Interviewer: The target is a peptidoglycan-binding domain-containing protein from Streptomycetaceae, possibly just one domain of it: MRTLFTGITRKAGIAVAAAGIATGIMAGTATASTSAGWIGPGQTNNSHGVWCVQAAINASPVPTPILDEDGRYGSKTEAGIKAFQKYYHLTTNGKADGIVGPKTGNKVWDLDDNSTYCYTYVPTTY

The starting binder is a nanobody, numbered sequentially along its chain: QVQLQESGGGLVQAGGSLRLSCTYSGQTFRFSYRGWFRQAPGKERETVATISGAGNRIQYADAVKGRFTISRDNAKDTVYLEMNSLKPEDTAVYYCASLRMSRGELVAINWGQGTQVTVSS

Folding the sequences together gives this model.
Amino acid sequence: MRTLFTGITRKAGIAVAAAGIATGIMAGTATASTSAGWIGPGQTNNSHGVWCVQAAINASPVPTPILDEDGRYGSKTEAGIKAFQKYYHLTTNGKADGIVGPKTGNKVWDLDDNSTYCYTYVPTTY
Amino acid sequence: QVQLQESGGGLVQAGGSLRLSCTYSGQTFRFSYRGWFRQAPGKERETVATISGAGNRIQYADAVKGRFTISRDNAKDTVYLEMNSLKPEDTAVYYCASLRMSRGELVAINWGQGTQVTVSS
Repeated sequence: MRTLFTGITRKAGIAVAAAGIATGIMAGTATASTSAGWIGPGQTNNSHGVWCVQAAINASPVPTPILDEDGRYGSKTEAGIKAFQKYYHLTTNGKADGIVGPKTGNKVWDLDDNSTYCYTYVPTTY
Repeated sequence: QVQLQESGGGLVQAGGSLRLSCTYSGQTFRFSYRGWFRQAPGKERETVATISGAGNRIQYADAVKGRFTISRDNAKDTVYLEMNSLKPEDTAVYYCASLRMSRGELVAINWGQGTQVTVSS
């Protein structure tokens, strides 16, 4: 019973966790984040995930122009992602790549207060 | 769903102070922009102040600059409006709202029920 859902104890607002540790079974609930499409140049750019990224950047203290929260990926959103990555040190070899994979996605989801909606559409390691 | 609840309104003498609070309940949009708006009888609802999720971007209407202060406490999911040096012209129903950026403007997506502020001479 204290399985993946409660054993991880992110239960304050979170649904069910996976069977293994970070990737276990969630009885069909919040598993989509580990398989969620990435966001960035040449990526899936699901509009719900893009919206979650835009909202998180706007909620953040990152000194970048406020993004329209329209779920559409474009050069302004890309620039916002790069600024976000630089601010939070989410770079690879010192470069912000503008791609929201699991590492950047973890911070996005944190700023979305671990919402179950954005968990579905933003890649994370959880 | 999302709910916003204002409190702290009431009757106050000119020159006095009030502090409004607005508590957010919901599982999404907790760190979106918040705003205070007001509507006097026979007038259109107008923006009073807005604040970003992190609290680092704040705007005020000219009529309230220097007298009102917006702030937020994200641990309590609450946004505040500290109103000082109140004038009879500040009499209105005050609403809080959650906002999103759309087409270069902050637009309200959820509204509270409002709280009456009455400033007597």

Where does it sit?

Designer: On the target's helical residues W51 and A59, the loop from P61 to E69, and D113. The binder's CDR1 reaches W51, I66 and D113, CDR2 follows the start of that loop, and CDR3 meets its end. All structures and outcomes here are model predictions, and experiments might show something different.

Interviewer: Each round builds on the best design so far. In CDR1, Y33 rests against the target's I66. Should Y33→F be avoided?

Designer: No, it greatly boosts predicted binding, and we keep it. The pose shifts, and F33 still lies against I66. That doesn't explain the gain, though a ring without a hydroxyl may suit this greasy neighbor better.

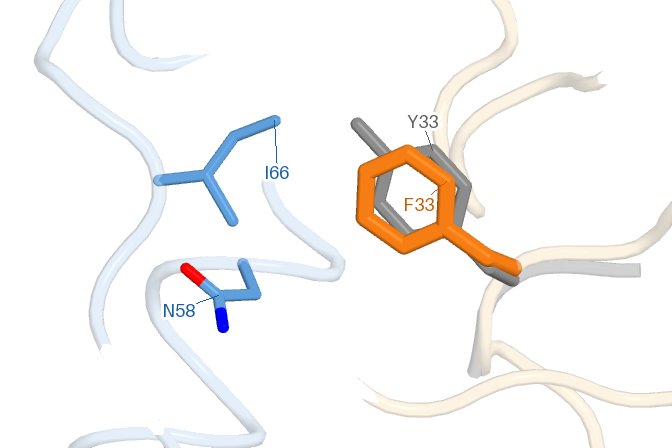
Y33→F beside target N58 and I66, with the old side chain gray, the new one orange and target residues blue. Here and below, any dashes link polar atoms that lie close in one sampled model; a bond that most other predictions lack is treated as absent in the text.

Interviewer: The binder's S52 grazes target N58, S102 grazes D68, and R103 hydrogen-bonds to D68 through its backbone. Do S52→D, S102→N and R103→L together make a better or a worse binder?

Designer: A far worse one, by prediction. No reliable pose emerges, so there are no contacts to interpret, and no single mutation can be blamed.

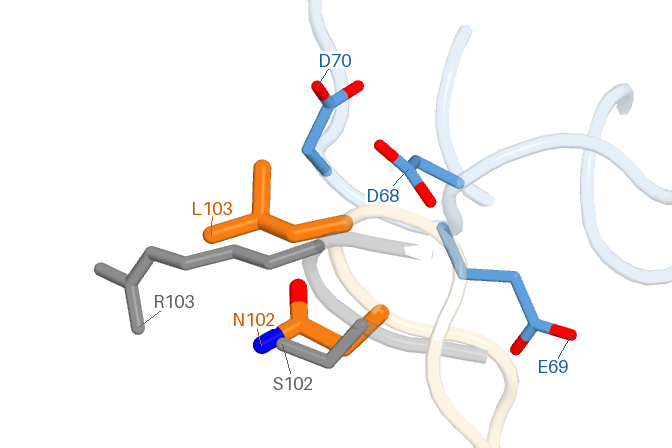
R103→L and S102→N overlaid on the earlier pose, near target D68, E69 and D70.

Interviewer: The binder's F31 leans on target D113, and R100 on E69. What happens with F31→W plus R100→G?

Designer: Modelled binding gets much weaker. In a shifted pose, W31 meets L111 and G100 hardly reaches E69, although the binder's M101 gains a backbone hydrogen bond there. The larger ring or a more flexible CDR3 could be responsible.

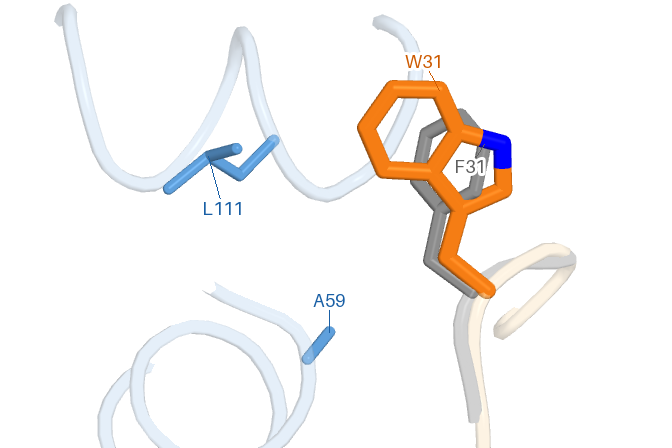
F31→W near target A59 and L111, with the old binder overlaid on the new pose.

Interviewer: Back to S52 in CDR2, which only brushes target N58. Does S52→N make the binder less sticky?

Designer: No, it's predicted to be stickier, so N52 stays. It hydrogen-bonds to the target backbone at N58 and S60, probably because the amide reaches farther than serine's hydroxyl. As the pose adjusts, F33 also settles against N58, and M101 against E69.

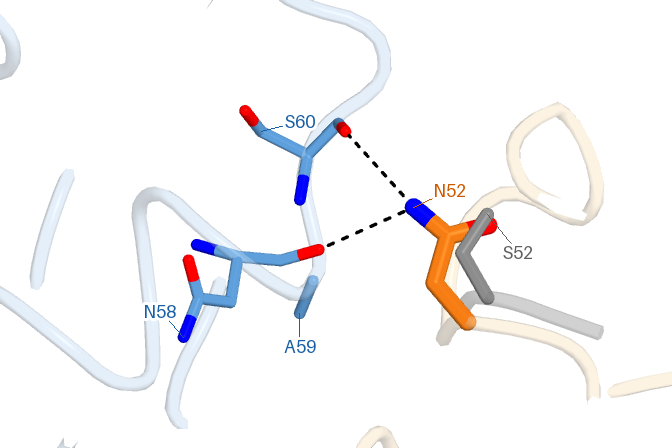
S52→N beside target N58, A59 and S60.

Interviewer: R57 in CDR2 hydrogen-bonds to the target backbone at V62 and T64 and lies along I66. Should we avoid R57→I?

Designer: Yes, predicted binding drops sharply. The pose shifts, and isoleucine touches the target's I66 and R10 without making those bonds. This stretch of backbone seems to need a long hydrogen-bond donor.

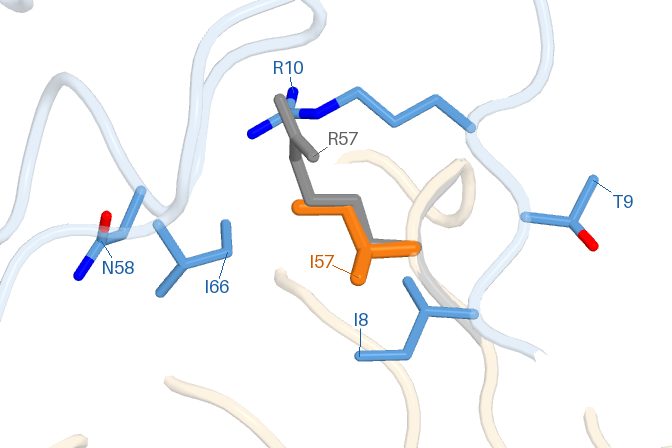
R57→I near target R10, N58 and I66, with the old binder overlaid on the new pose.

Interviewer: In CDR3, R100 now contacts target W51 and bonds to the E69 backbone, while S102 skims D68. Better or worse with R100→Y and S102→I?

Designer: Neither; the prediction stays comparable, and we don't adopt them. Y100 just brushes the target's G13, I14 and E69, and I102 rests on D70. The shifted binder gains contacts through R30 and S32 but loses some through F31, F33 and M101, which may even out.

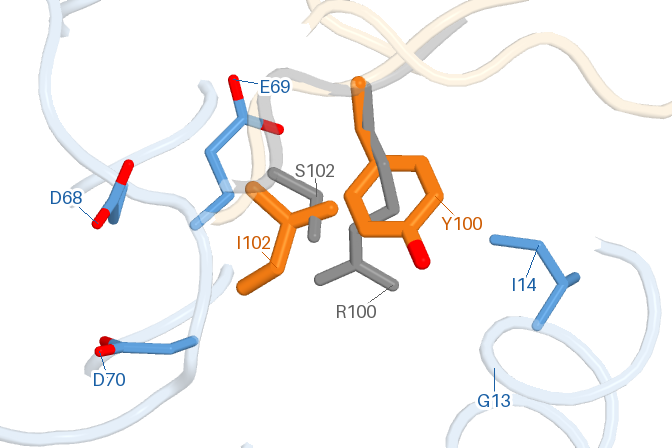
R100→Y and S102→I near target G13, I14 and D68 to D70, with the old binder overlaid on the new pose.

Interviewer: R30 in CDR1 forms a salt bridge with target D113. What happens if we go with R30→L?

Designer: Computed binding weakens greatly. The nanobody adopts a different pose, with L30 against the target's W51. Leucine can't pair with a carboxylate, so the salt bridge likely helps hold the binder's orientation.

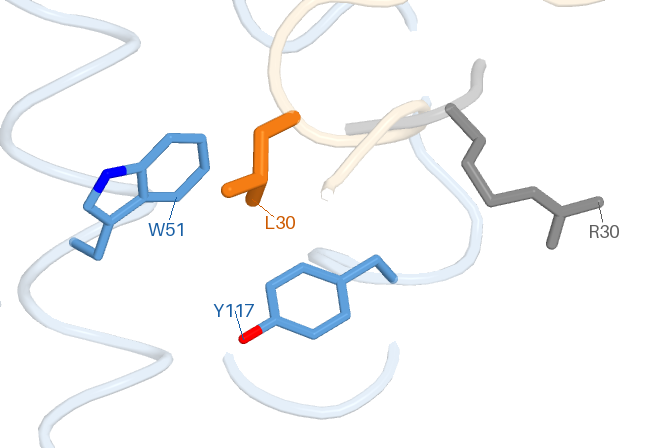
R30→L near target W51 and Y117, with the old binder overlaid on the new pose.

Interviewer: The backbone of the binder's G104 hydrogen-bonds to target D68. Is the G104→R variant less sticky?

Designer: Yes, less sticky in the prediction. The backbone bond survives, but the arginine sits close to the target's K76, and the two positive charges probably repel.

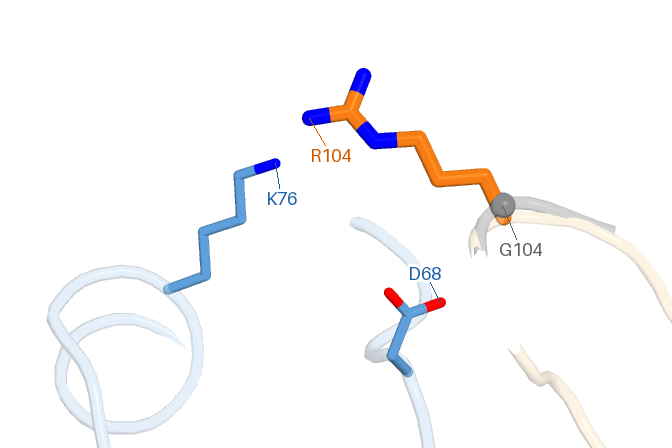
G104→R beside target D68 and K76.

Interviewer: The binder's S102 makes only glancing contact with target D68. Should S102→D be avoided?

Designer: Yes, modelled binding drops. D102 still hardly touches D68, and over in CDR2, N52 loses its bond to S60. An acid may be unwelcome beside this acidic loop, though the local contacts don't establish that.

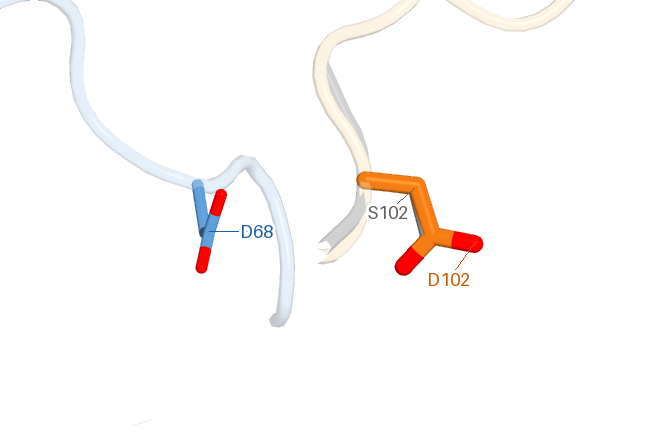
S102→D beside target D68.

Interviewer: The binder's F33 lies against target N58 and I66. Does F33→P give a better or a worse binder?

Designer: A much worse one, computationally, with no dependable pose. Proline removes the aromatic surface and constrains the backbone, and either could matter.

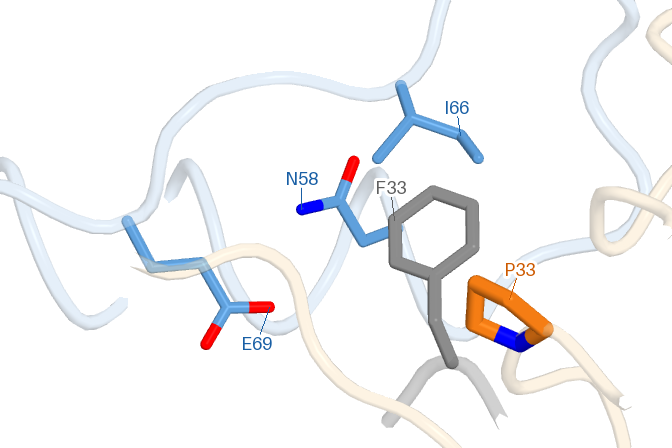
F33→P near target N58, I66 and E69.

Interviewer: The binder's T28 has no consistent target contact, R30 pairs with D113, and G104 bonds to D68. What do T28→D, R30→T and G104→D do together?

Designer: They weaken predicted binding severely. D28 hydrogen-bonds to the target's S115 and T30 to D113, but the salt bridge is gone. D104 keeps its backbone bond while putting negative charge beside D68. The pose shifts, costing N52 its bond to S60 and N56 its packing on P61. Both charge changes are plausible causes.

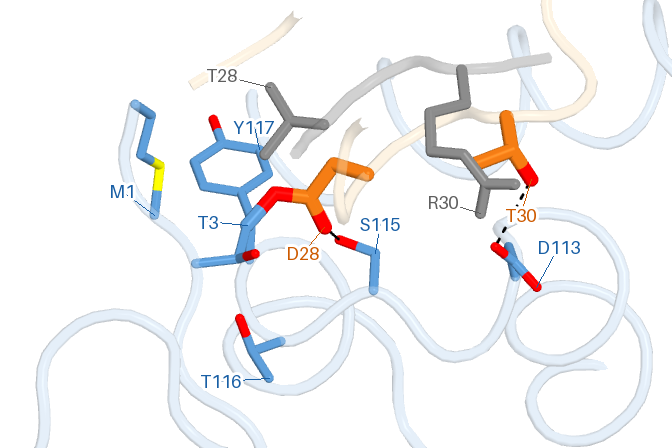
R30→T and T28→D near target D113, S115, T116 and Y117.

Interviewer: T28 has no lasting contact, while M101 in CDR3 spans target I66 to E69 and bonds backbone to backbone with E69. Is the binder less sticky with T28→G and M101→S?

Designer: No, it's modelled as stickier, and both carry forward. S101 keeps the E69 bond and adds hydrogen bonds to D68 and the L67 backbone. G28 still has no regular partner, but F29 picks up the target's D112 as the pose shifts. A small hydroxyl plausibly suits this polar loop, though the two mutations aren't tested separately.

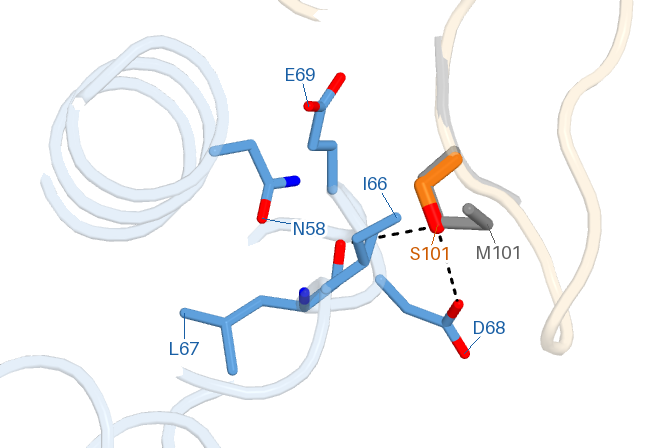
M101→S beside target N58 and I66 to E69.

Interviewer: The binder's F33 contacts target N58 and I66, N56 rests on P61 and bonds to its backbone, and G104 bonds to D68. Should we avoid combining F33→V, N56→F and G104→S?

Designer: Yes, predicted binding falls steeply, and no convincing pose is found. Valine gives up the ring and phenylalanine the hydrogen-bonding amide, but we can't apportion the damage among the three.

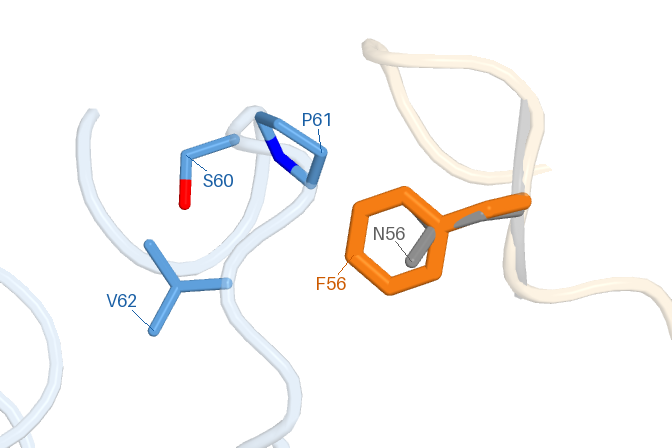
N56→F overlaid on the earlier pose, near target S60, P61 and V62.

Interviewer: The binder's R100 bonds to the target's E69 backbone. Is R100→Y alone better or worse?

Designer: Neither; computed binding is similar, so R100 remains. In a shifted pose, tyrosine leans on E69 and bonds to the target's K11 backbone. Arginine's charge appears dispensable here.

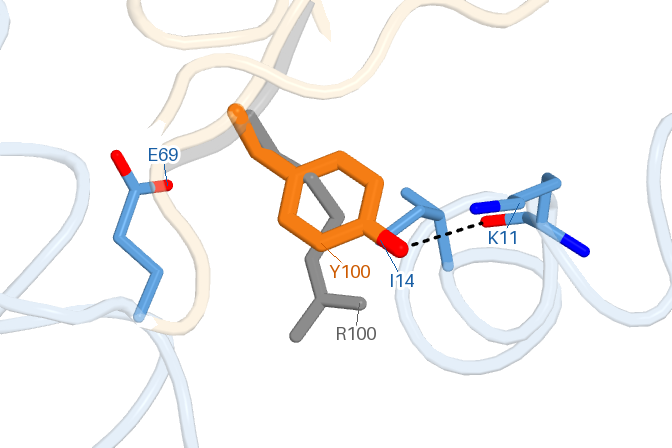
R100→Y near target K11, I14 and E69, with the old binder overlaid on the new pose.

Interviewer: A54 in CDR2 nestles against target S60 and P61 and bonds backbone to backbone with A59. What happens with A54→P?

Designer: Predicted binding gets far weaker, and the pose becomes uncertain. Proline has no backbone NH to donate, so it probably breaks the pairing with A59 or distorts the turn.

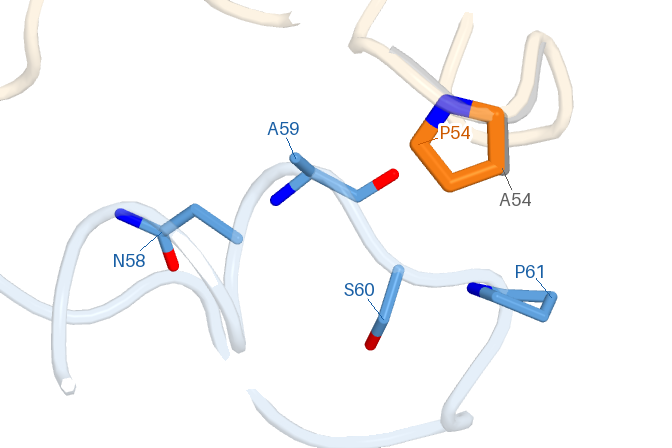
A54→P overlaid on the earlier pose, near target N58 to P61.

Interviewer: The binder's N52 bonds to the target backbone at N58 and S60, G53 skims N58 and A59, and R57 bonds at V62 and T64. Do N52→Y, G53→F and R57→Q make it less sticky?

Designer: Yes, far less, according to the prediction. The binder docks differently, with F53 on the target's W51, Y52 grazing A55 and Q57 grazing F5. The bonds from positions 52 and 57 disappear. Two new rings may crowd CDR2, and glutamine may be too short.

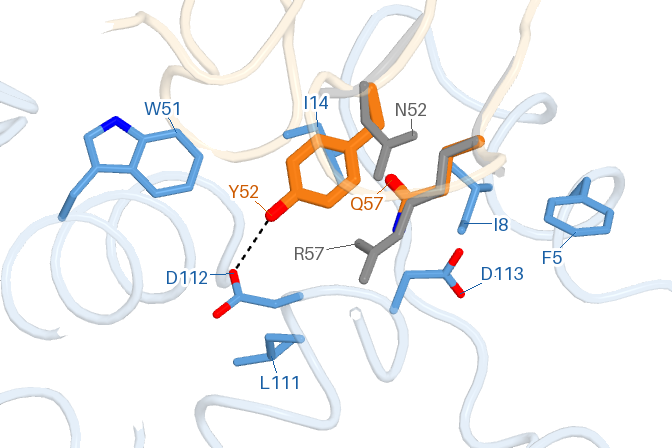
R57→Q and N52→Y near target F5, I8, W51 and L111, with the old binder overlaid on the new pose.

Interviewer: The binder's F31 rests on target D113, R57 bonds to the V62 and T64 backbone and lies along T64 and I66, and R100 bonds to the E69 backbone. Should F31→L, R57→K and R100→S be avoided?

Designer: No, together they boost predicted binding, and we keep them. K57 preserves both backbone bonds and adds one to the T64 side chain, S100 hydrogen-bonds to E69, and L31 lightly touches A59 and L111. The pose shifts, and S101 loses its bond to L67. The new polar contacts may help, but no one mutation can take the credit.

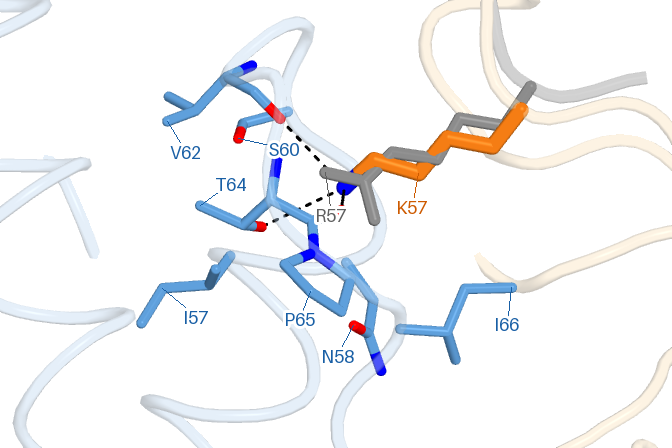
R57→K beside target N58, S60, V62, T64 and I66.

Interviewer: Which design is best overall?

Designer: That one, carrying T28→G, F31→L, Y33→F, S52→N, R57→K, R100→S and M101→S. Its predicted binding is far better than the starting binder's, and its interface is modelled with confidence.

Its sequence is: QVQLQESGGGLVQAGGSLRLSCTYSGQGFRLSFRGWFRQAPGKERETVATINGAGNKIQYADAVKGRFTISRDNAKDTVYLEMNSLKPEDTAVYYCASLSSSRGELVAINWGQGTQVTVSS

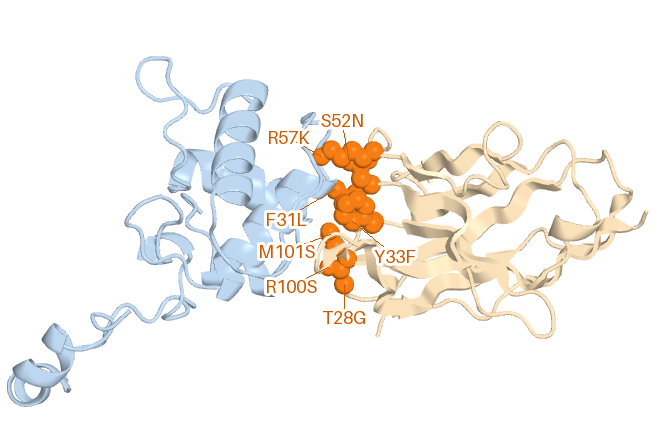
The final complex, with the target pale blue, the binder pale orange and side chains that differ from the start as orange spheres.

Interviewer: So what does this target want from a binder?

Designer: The predictions favor hydrogen bonds to its backbone from N58 to T64. In the binder, that means an amide at 52, a long, positive donor at 57, and keeping A54 and N56. In CDR1, they favor phenylalanine at 33 against the target's N58 and I66, and arginine at 30 for D113, while F29 covers W51 and D112. In CDR3, the best design meets the target's D68 and E69 with serines at 100 and 101 and the backbone of 103 and 104, although 100 also accepts arginine or tyrosine.

They disfavor proline at binder positions 33 and 54, nonpolar replacements at 30 and 57, aspartate at 102 and arginine at 104. Aspartate at 104 and aromatic rings at 52, 53 and 56 are also suspect, but that evidence comes only from combined mutations.